The target was the flagellar protein FliT from Aneurinibacillus aneurinilyticus.

Target sequence: MNDHVDKKQLLLSMKEETSAQLHAVHAENVDEFLHRVEKCERITKLIDQLDSMGNKSEPAEEKEIKHIIKDILELREQITPLLEPLREKLRQRSVIERKQTIIHQGYGEEDTYHPSIFFDKKN

Starting antibody Fv, numbered sequentially along each chain: VH: EVKLEESGAELVRPGASVTLSCAASGYSFNRAYNHWVKQPPVGGLEWIGTLYPVNGGTAYNQNFKGRATLTADKSSSTAYMELRSLTSEDSAVYYCTRLKIYLEGGTFYIYLPYWGQGTSVTVSS VL: DIQMTQSPSSLSASLGGKVTITCQSSQDILTVLGWYQHKPGKGPRLLIHYADRLPPDIPSRFSGSGSGRDYSFSISNLEPEDTATYYCLQLFESPFTFGAGTKLELK

Folding the sequences together gives this model.
């Protein structure tokens, strides 16, 4: 267990997770991609917390940090144009889940059948 | 072994100031965030602020801004909190605590595992 | 500021039993929440961090769960030394905030 985690180490970990995002996007692995995005979100929050607690980098460390951030941004630029196939998979998955929900609501195990689509509320 | 030893109990008059200390050992004091927490006699715990000894950076709960000052002596690995303009509402036990950050399974975790024994401050006229 | 609503404020329970304490945050805190045991004259003791993670030295009869805004903490197989006040703490966003606490007494 490393007790001396600092901003540079957090950013190196973010770079590693962003590389994993790119790999997941190329494989069109939606679940892996979302998992890696969540990890980056947690790292981002922790960096924000450290910054809010007066964490200020040394000049030499700032140079290293800038390089790591640049590498992350370059990875994100490679990921961005590859996202549409993953978005389409998510749309299809949501439509399937919605159709299953509609069938259950209409023909489920309830004693009473109510096709609620015809009662619709404006919400 | 990580150890945080806080200074002894204080009995002070309203309007006075007090400085509490927290002597640290068993870790790299300069590169760890030191936090302070208030436990009033009634009610729950309240976070006061944090200090990063490397650069002296601080952040404070707004409820204590202007009345609490956090400092450190890096050579003695000791954190300090000065409370000014004391009132009876400042009567409490004050804890120092050390933030820990670790990496496991590609995820970073931040938490407060190390606490001092507390310093009792009584403000009475 | 993030408000932590802890419930109940007090509990009475039997040895060998089980209790559950809850905390609800005013916003999503992404599981950045710890559970602490506090006894008079001592500093708080960390039992659970990140909602469900148990430090190596903490007995497995302590457990936690939750996500988003809703978090639970449980103690099973209650022992006499479990008499204490328990707090949740969010470390997601400064100022860091505690729940109001739950006093647990064993009969």
């Amino acid at each position: 267990m490393n007790d001396h985690v600092d901003k540079k180490q957090l950013l190196l970990s973010m770079k590693e997770e962003t590389s994993a995002q790119l790999h997941a996007v190329h494989a069109e692995n939606v679940d892996e991609f979302l998992h890696r995005v969540e990890k980056c979100e947690r790292i981002t929050k922790l960096i924000d917390q450290l910054d809010s607690m007066g964490n200020k980098s040394e000049p030499a460390e700032e140079k290293e940090i800038k390089h790591i951030i640049k590498d992350i941004l370059e990875l994100r630029e490679q990921i961005t144009p590859l996202l549409e196939p993953l978005r389409e998979k998510l749309r299809q998955r949501s439509v399937i889940e919605r159709k299953q929900t509609i069938i259950h609501q209409g023909y489920g195990e309830e004693d009473t059948y109510h096709p609620s689509i015809f009662f619709d509320k404006k919400n | 072994e990580v150890k945080l030893e806080e200074s002894g109990a204080e009995l002070v008059r309203p309007g006075a100031s007090v400085t509490l200390s927290c002597a640290a050992s068993g870790y790299s004091f300069n590169r760890a965030y030191n936090h302070w927490v208030k436990q009033p006699p009634v009610g729950g715990l309240e976070w006061i602020g944090t200090l990063y000894p490397v650069n002296g950076g601080t952040a404070y709960n707004q409820n204590f801004k202007g009345r609490a000052t956090l400092t450190a002596d890096k050579s003695s690995s000791t954190a300090y909190m000065e409370l000014r303009s004391l009132t009876s509402e400042d009567s409490a036990v004050y804890y120092c605590t050390r933030l820990k950050i670790y990496l496991e399974g590609g995820t970073f975790y931040i938490y407060l595992p190390y606490w001092g024994q507390g310093t009792s401050v009584t403000v009475s006229s | 500021d993030i408000q932590m609503t802890q419930s109940p404020s007090s509990l009475s329970a039997s040895l060998g039993g089980k209790v559950t304490i809850t905390c609800q945050s005013s916003q999503d805190i992404l599981t950045v929440l710890g559970w602490y045991q506090h006894k008079p004259g001592k500093g708080p003791r960390l039992l659970i961090h990140y909602a469900d993670r148990l430090p190596p030295d903490i007995p497995s009869r302590f457990s936690g769960s939750g996500s988003g805004r809703d978090y639970s903490f449980s103690i099973s197989n209650l022992e006499p030394e479990d008499t204490a006040t328990y707090y949740c703490l969010q470390l997601f966003e400064s100022p860091f905030t505690f729940g109001a606490g739950t006093k647990l007494e064993l009969k």

Every structure and binding outcome below was predicted by computation, and none was measured.

## Mutant 1: light-chain E93N

Light-chain Glu93, in CDR-L3, only grazed the target's Gln49. With E93N, the binder was predicted to hold the target more tightly. Asn93 formed a hydrogen bond to target Lys45, suggesting that the shorter, neutral amide was better placed than the acid. This mutant became the template.

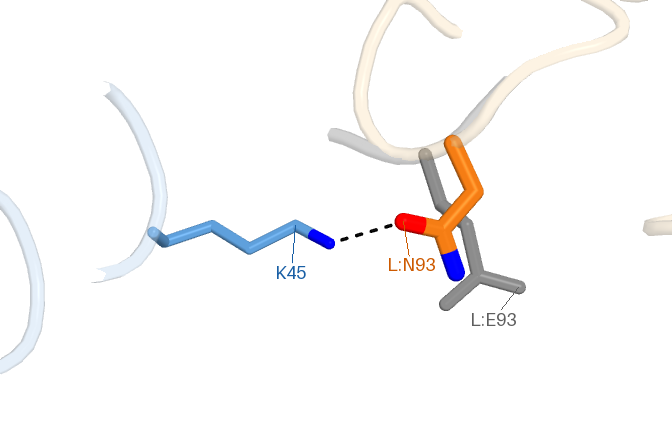
Light-chain E93N beside target Lys45, with the old side chain in gray, the new one in orange and the target in blue. The close-ups each come from a single predicted structure, whose polar contacts are dashed; the discussion ignores those that don't recur across predictions.

## Mutant 2: heavy-chain N55Y + light-chain F92T

Heavy-chain Asn55, in CDR-H2, hydrogen-bonded to the backbone of target Lys56. Light-chain Phe92, in CDR-L3, lay against target Lys45 and made backbone hydrogen bonds to it and Gln49. Adding N55Y + F92T made no real difference to predicted binding. Tyr55 spread over target Lys56, Ser57 and Glu58, while Thr92 hardly reached Lys45 or Gln49. A gain may have offset a loss, and the template stayed.

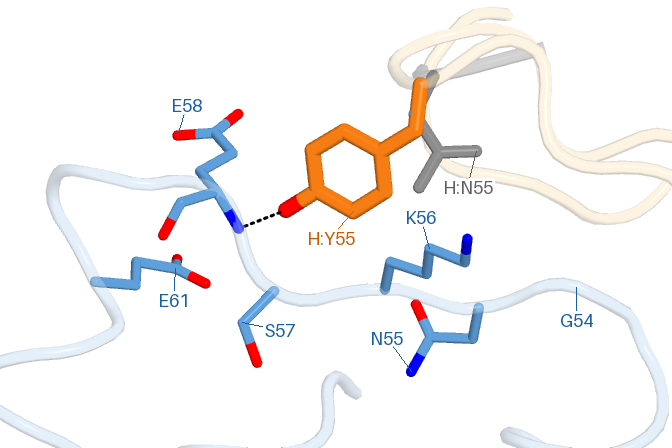
Heavy-chain N55Y with target residues Gly54 through Glu58 and Glu61.

## Mutant 3: heavy-chain I110F

Heavy-chain Ile110, in CDR-H3, rested against target Leu46. For I110F, the prediction was reduced binding. Phe110 kept that contact and also reached target Gln49 and Met53, so the contacts alone did not explain the decline. The rigid ring may have crowded a space that suited isoleucine, and Ile110 was retained.

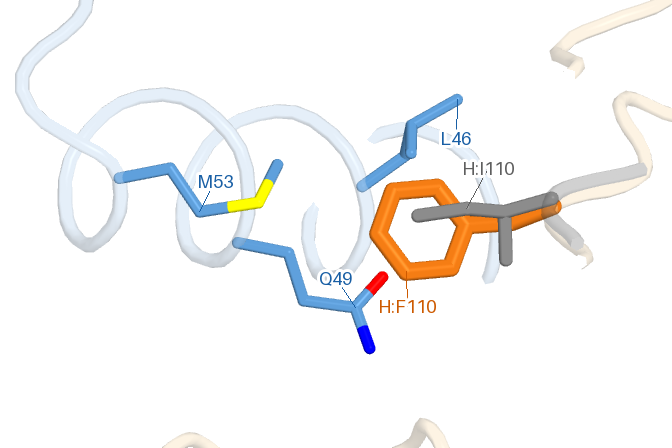
Heavy-chain I110F with target Leu46, Gln49 and Met53.

## Mutant 4: light-chain L30W + L91N

Light-chain Leu30, in CDR-L1, had no lasting contact with the target, and Leu91, in CDR-L3, made a backbone hydrogen bond to target Gln49. The computed affinity of L30W + L91N came out about even with the template's. Trp30 lay against target Glu41, Arg42 and Lys45, with a backbone hydrogen bond to Arg42. Asn91 preserved the Gln49 bond, but heavy-chain Arg31 lost one to target His4. Covering charged, probably exposed residues may have been worth little. Neither substitution was kept.

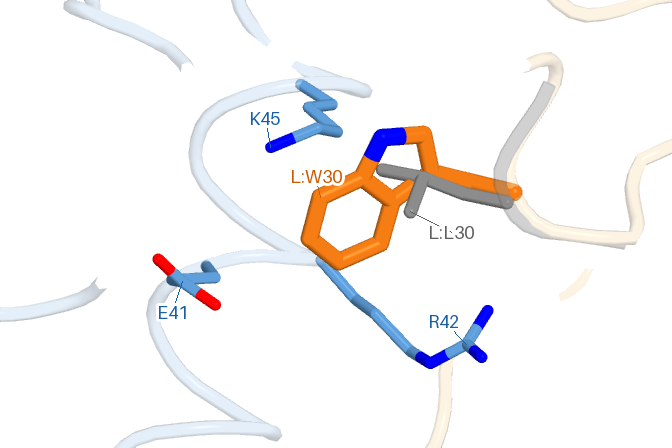
Light-chain L30W with target Glu41, Arg42 and Lys45.

## Mutant 5: heavy-chain K100V + light-chain L30R

Heavy-chain Lys100, in CDR-H3, only brushed target Asp3 in the template, and light-chain Leu30 made no steady contact. The binder with K100V + L30R was a stronger predicted hit. Neither new residue engaged the target consistently, though heavy-chain Ile101 regained an earlier contact with target Leu50. Valine may have helped shape CDR-H3, but the effects of the two substitutions could not be separated. Both entered the template.

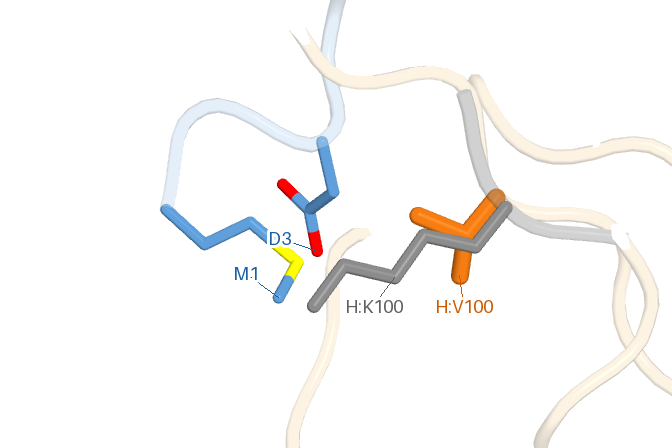
Heavy-chain K100V with target Met1 and Asp3.

## Mutant 6: heavy-chain A59L

Heavy-chain Ala59, in CDR-H2, sat against target Met53. The predicted effect of A59L on affinity was strongly detrimental. Leu59 still touched Met53, but heavy-chain Arg98 lost a salt bridge to target Asp3, and light-chain Phe92 lost its backbone hydrogen bond to target Lys45. Such scattered changes suggested that leucine was too bulky and shifted the whole fit. Alanine stayed.

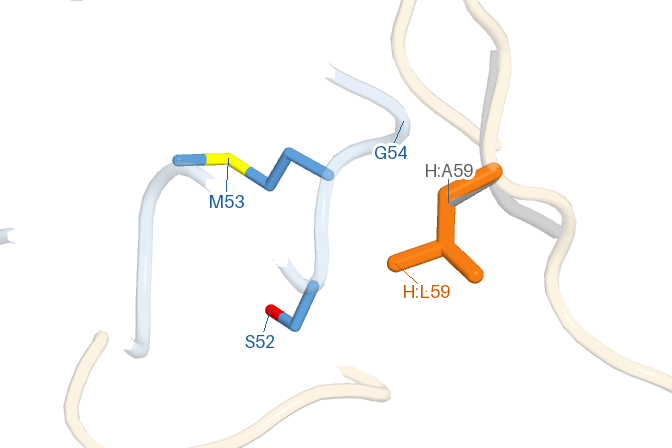
Heavy-chain A59L with target Ser52, Met53 and Gly54.

## Mutant 7: heavy-chain V100T + light-chain R30T

Neither heavy-chain Val100 nor light-chain Arg30 touched the target steadily. With V100T + R30T, the modelled binder held the target less tightly. Thr100 settled against target Asp3, while Thr30 made no lasting contact. These contacts offered no clear explanation, and either substitution could have been responsible. The template was unchanged.

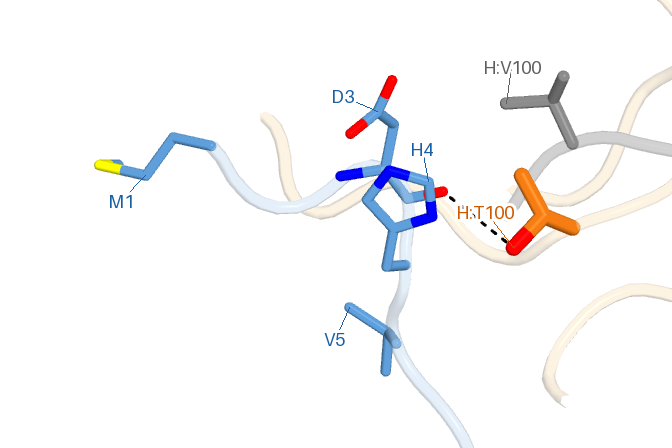
Heavy-chain V100T with target Met1, Asp3, His4 and Val5.

## Mutant 8: heavy-chain Y33W + light-chain Y50R

Heavy-chain Tyr33, in CDR-H1, packed against target Leu50 and Met53 and hydrogen-bonded to target Asn55. Light-chain Tyr50, in CDR-L2, skimmed target Arg42. Adding Y33W + Y50R weakened predicted binding. Trp33 touched the same residues without the hydrogen bond, and Arg50 found no stable partner. Heavy-chain Phe108 also slipped off target Val5 and Leu10. The missing hydroxyl at heavy-chain 33 or the new positive charge near target Arg42 could have been the cause, and both tyrosines stayed.

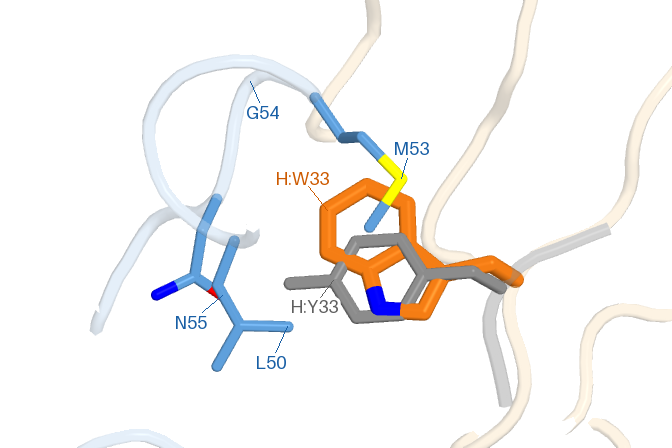
Heavy-chain Y33W with target Leu50, Met53, Gly54 and Asn55.

## Mutant 9: heavy-chain F108V

Heavy-chain Phe108, in CDR-H3, touched target Val5, Leu10, Ser13, Ile43 and Leu46. For F108V, the prediction was enhanced binding. Val108 nestled against target Arg42, Ile43 and Leu46, while heavy-chain Leu103 gained contact with target Val5, Gln9 and Ser13. Removing the ring apparently let two aliphatic side chains share this largely hydrophobic surface. The mutant became the template.

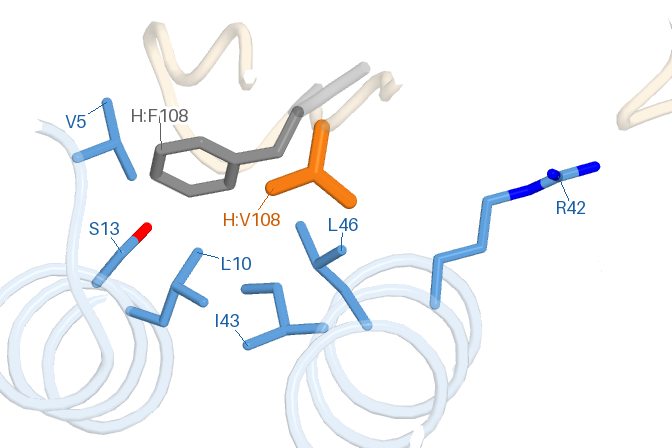
Heavy-chain F108V with target Val5, Leu10, Ser13, Arg42, Ile43 and Leu46.

## Mutant 10: light-chain R30Y

In this template, light-chain Arg30 made a backbone hydrogen bond to target Arg42. The computed affinity of R30Y came out far behind. Tyr30 lost that bond and only grazed target Lys45, while heavy-chain Asn55 and Leu103 lost packing against target Lys56 and Gln9, respectively. Bulk alone seemed an unlikely cause, since tryptophan had been tolerated here in mutant 4. Arginine's charge may have suited nearby target Glu41, and Arg30 was retained.

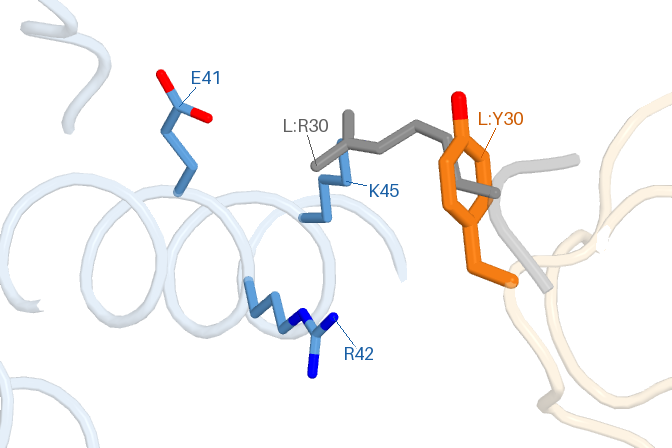
Light-chain R30Y with target Glu41, Arg42 and Lys45.

## Mutant 11: light-chain S94L + F96W

In CDR-L3, light-chain Ser94 scarcely reached target Ser52, and Phe96 lay against target Met53. The binder with S94L + F96W was a stronger predicted hit than the template. Leu94 packed against Ser52 and Met53, while Trp96 covered Met53 and target Gln49, hydrogen-bonding to the latter. Heavy-chain His35 also met Met53, though light-chain Phe92 lost its backbone bond to Gln49. Together the substitutions probably enclosed the hydrophobic methionine more fully, and both were carried forward.

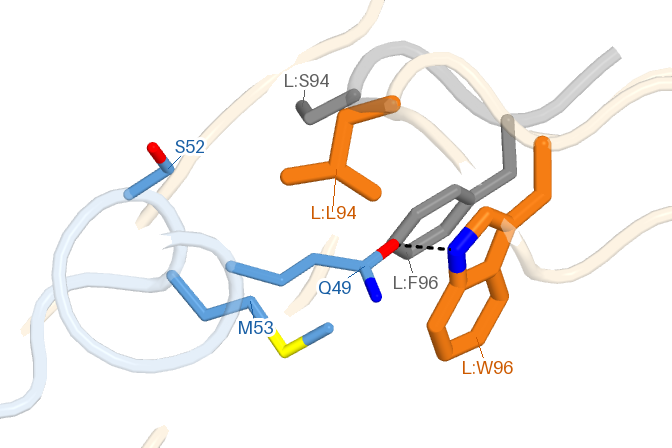
Light-chain S94L + F96W with target Gln49, Ser52 and Met53.

## Mutant 12: heavy-chain V54K + light-chain V32S

Heavy-chain Val54, in CDR-H2, brushed target Glu58, and light-chain Val32, in CDR-L1, brushed target Arg42. V54K + V32S had essentially no predicted effect on affinity. Lys54 formed a salt bridge with target Glu61, and Ser32 had no steady contact. Meanwhile, light-chain Arg30 lost a salt bridge to target Glu41 that was present in the template. One ion pair may simply have replaced another, and neither substitution was adopted.

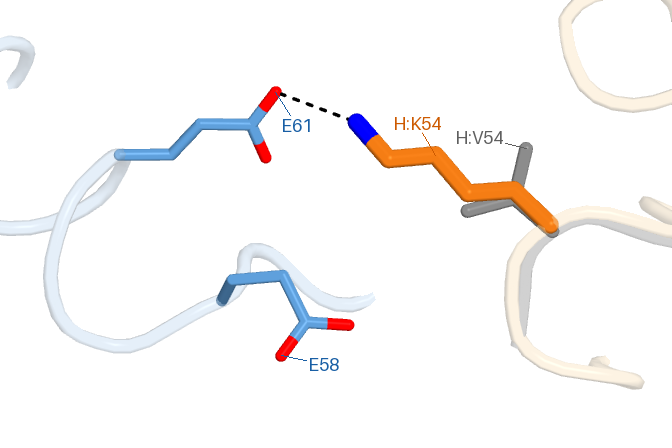
Heavy-chain V54K with target Glu58 and Glu61.

## Mutant 13: heavy-chain Y102L

Heavy-chain Tyr102, in CDR-H3, made only glancing contact with target Met1. With Y102L, the binder was predicted to hold the target about as tightly. Leu102 had no lasting contact, and neighboring Leu103 drew away from target Gln9 and Leu10. The ring seemed to contribute little at the target's probably flexible N-terminus. The template stayed.

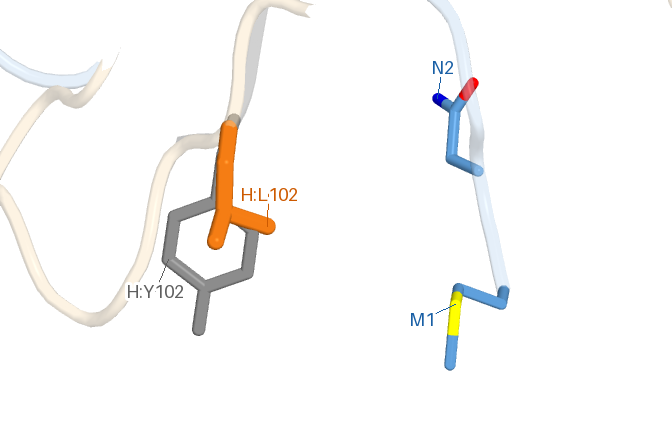
Heavy-chain Y102L with target Met1 and Asn2.

## Mutant 14: heavy-chain S28R

Heavy-chain Ser28, in CDR-H1, lightly touched target His4. Adding S28R left predicted binding about the same. Arg28 leaned on target Asp3 without forming a salt bridge, while heavy-chain Arg98 lost its hydrogen bond to the Asp3 backbone. The exchange apparently yielded nothing, and serine was kept.

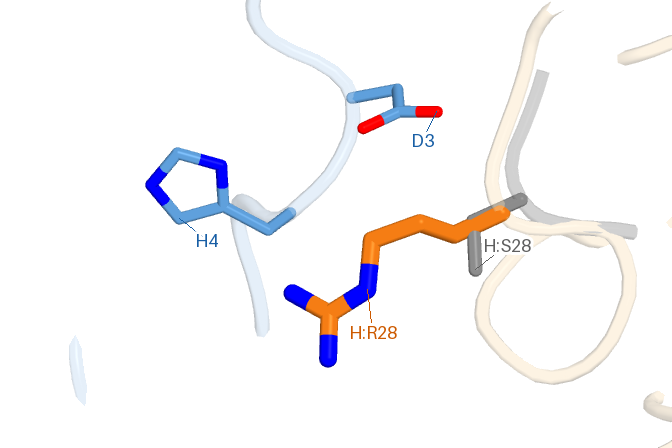
Heavy-chain S28R with target Asp3 and His4.

## What the predictions favored

Mutant 11 was the best design, carrying heavy-chain K100V + F108V and light-chain L30R + E93N + S94L + F96W. It was predicted to bind far better than the starting antibody, with a confidently modelled interface.

Final sequence: VH: EVKLEESGAELVRPGASVTLSCAASGYSFNRAYNHWVKQPPVGGLEWIGTLYPVNGGTAYNQNFKGRATLTADKSSSTAYMELRSLTSEDSAVYYCTRLVIYLEGGTVYIYLPYWGQGTSVTVSS VL: DIQMTQSPSSLSASLGGKVTITCQSSQDIRTVLGWYQHKPGKGPRLLIHYADRLPPDIPSRFSGSGSGRDYSFSISNLEPEDTATYYCLQLFNLPWTFGAGTKLELK

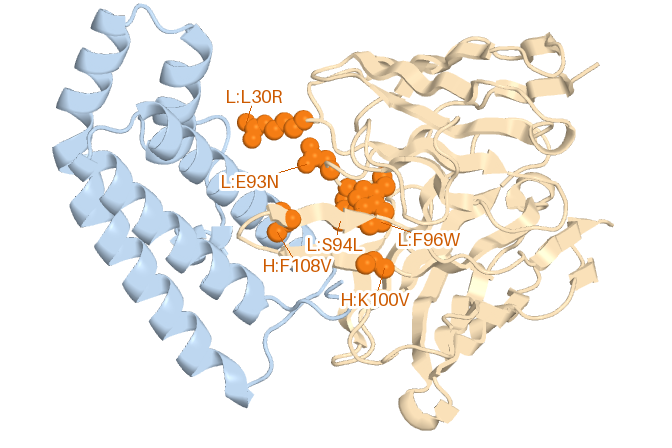
The final complex, with the target in pale blue, the binder in pale orange and the side chains that differ from the start as orange spheres.

The predictions favored a close enclosure of target Met53, formed by heavy-chain Tyr33, His35, Thr50, Ala59 and Leu99 and light-chain Leu94 and Trp96. Larger hydrophobic side chains suited that light-chain pair, while heavy-chain 59 did better small. Aliphatic residues at heavy-chain 101, 103, 108 and 110 covered the surface formed by target Val5, Leu10, Ile43, Leu46 and Leu50.

Around this core, the favored design offered hydrogen-bonding partners: light-chain Asn93 for target Lys45, light-chain Trp96 for target Gln49 and heavy-chain Tyr33 for target Asn55. Light-chain Arg30 supplied a positive charge for target Glu41.

The predictions argued against phenylalanine at heavy-chain 108 or 110, leucine at heavy-chain 59 and tyrosine at light-chain 30. Mutants that added contacts at the edges, near target Asp3, Glu58 or Glu61, showed no net predicted gain.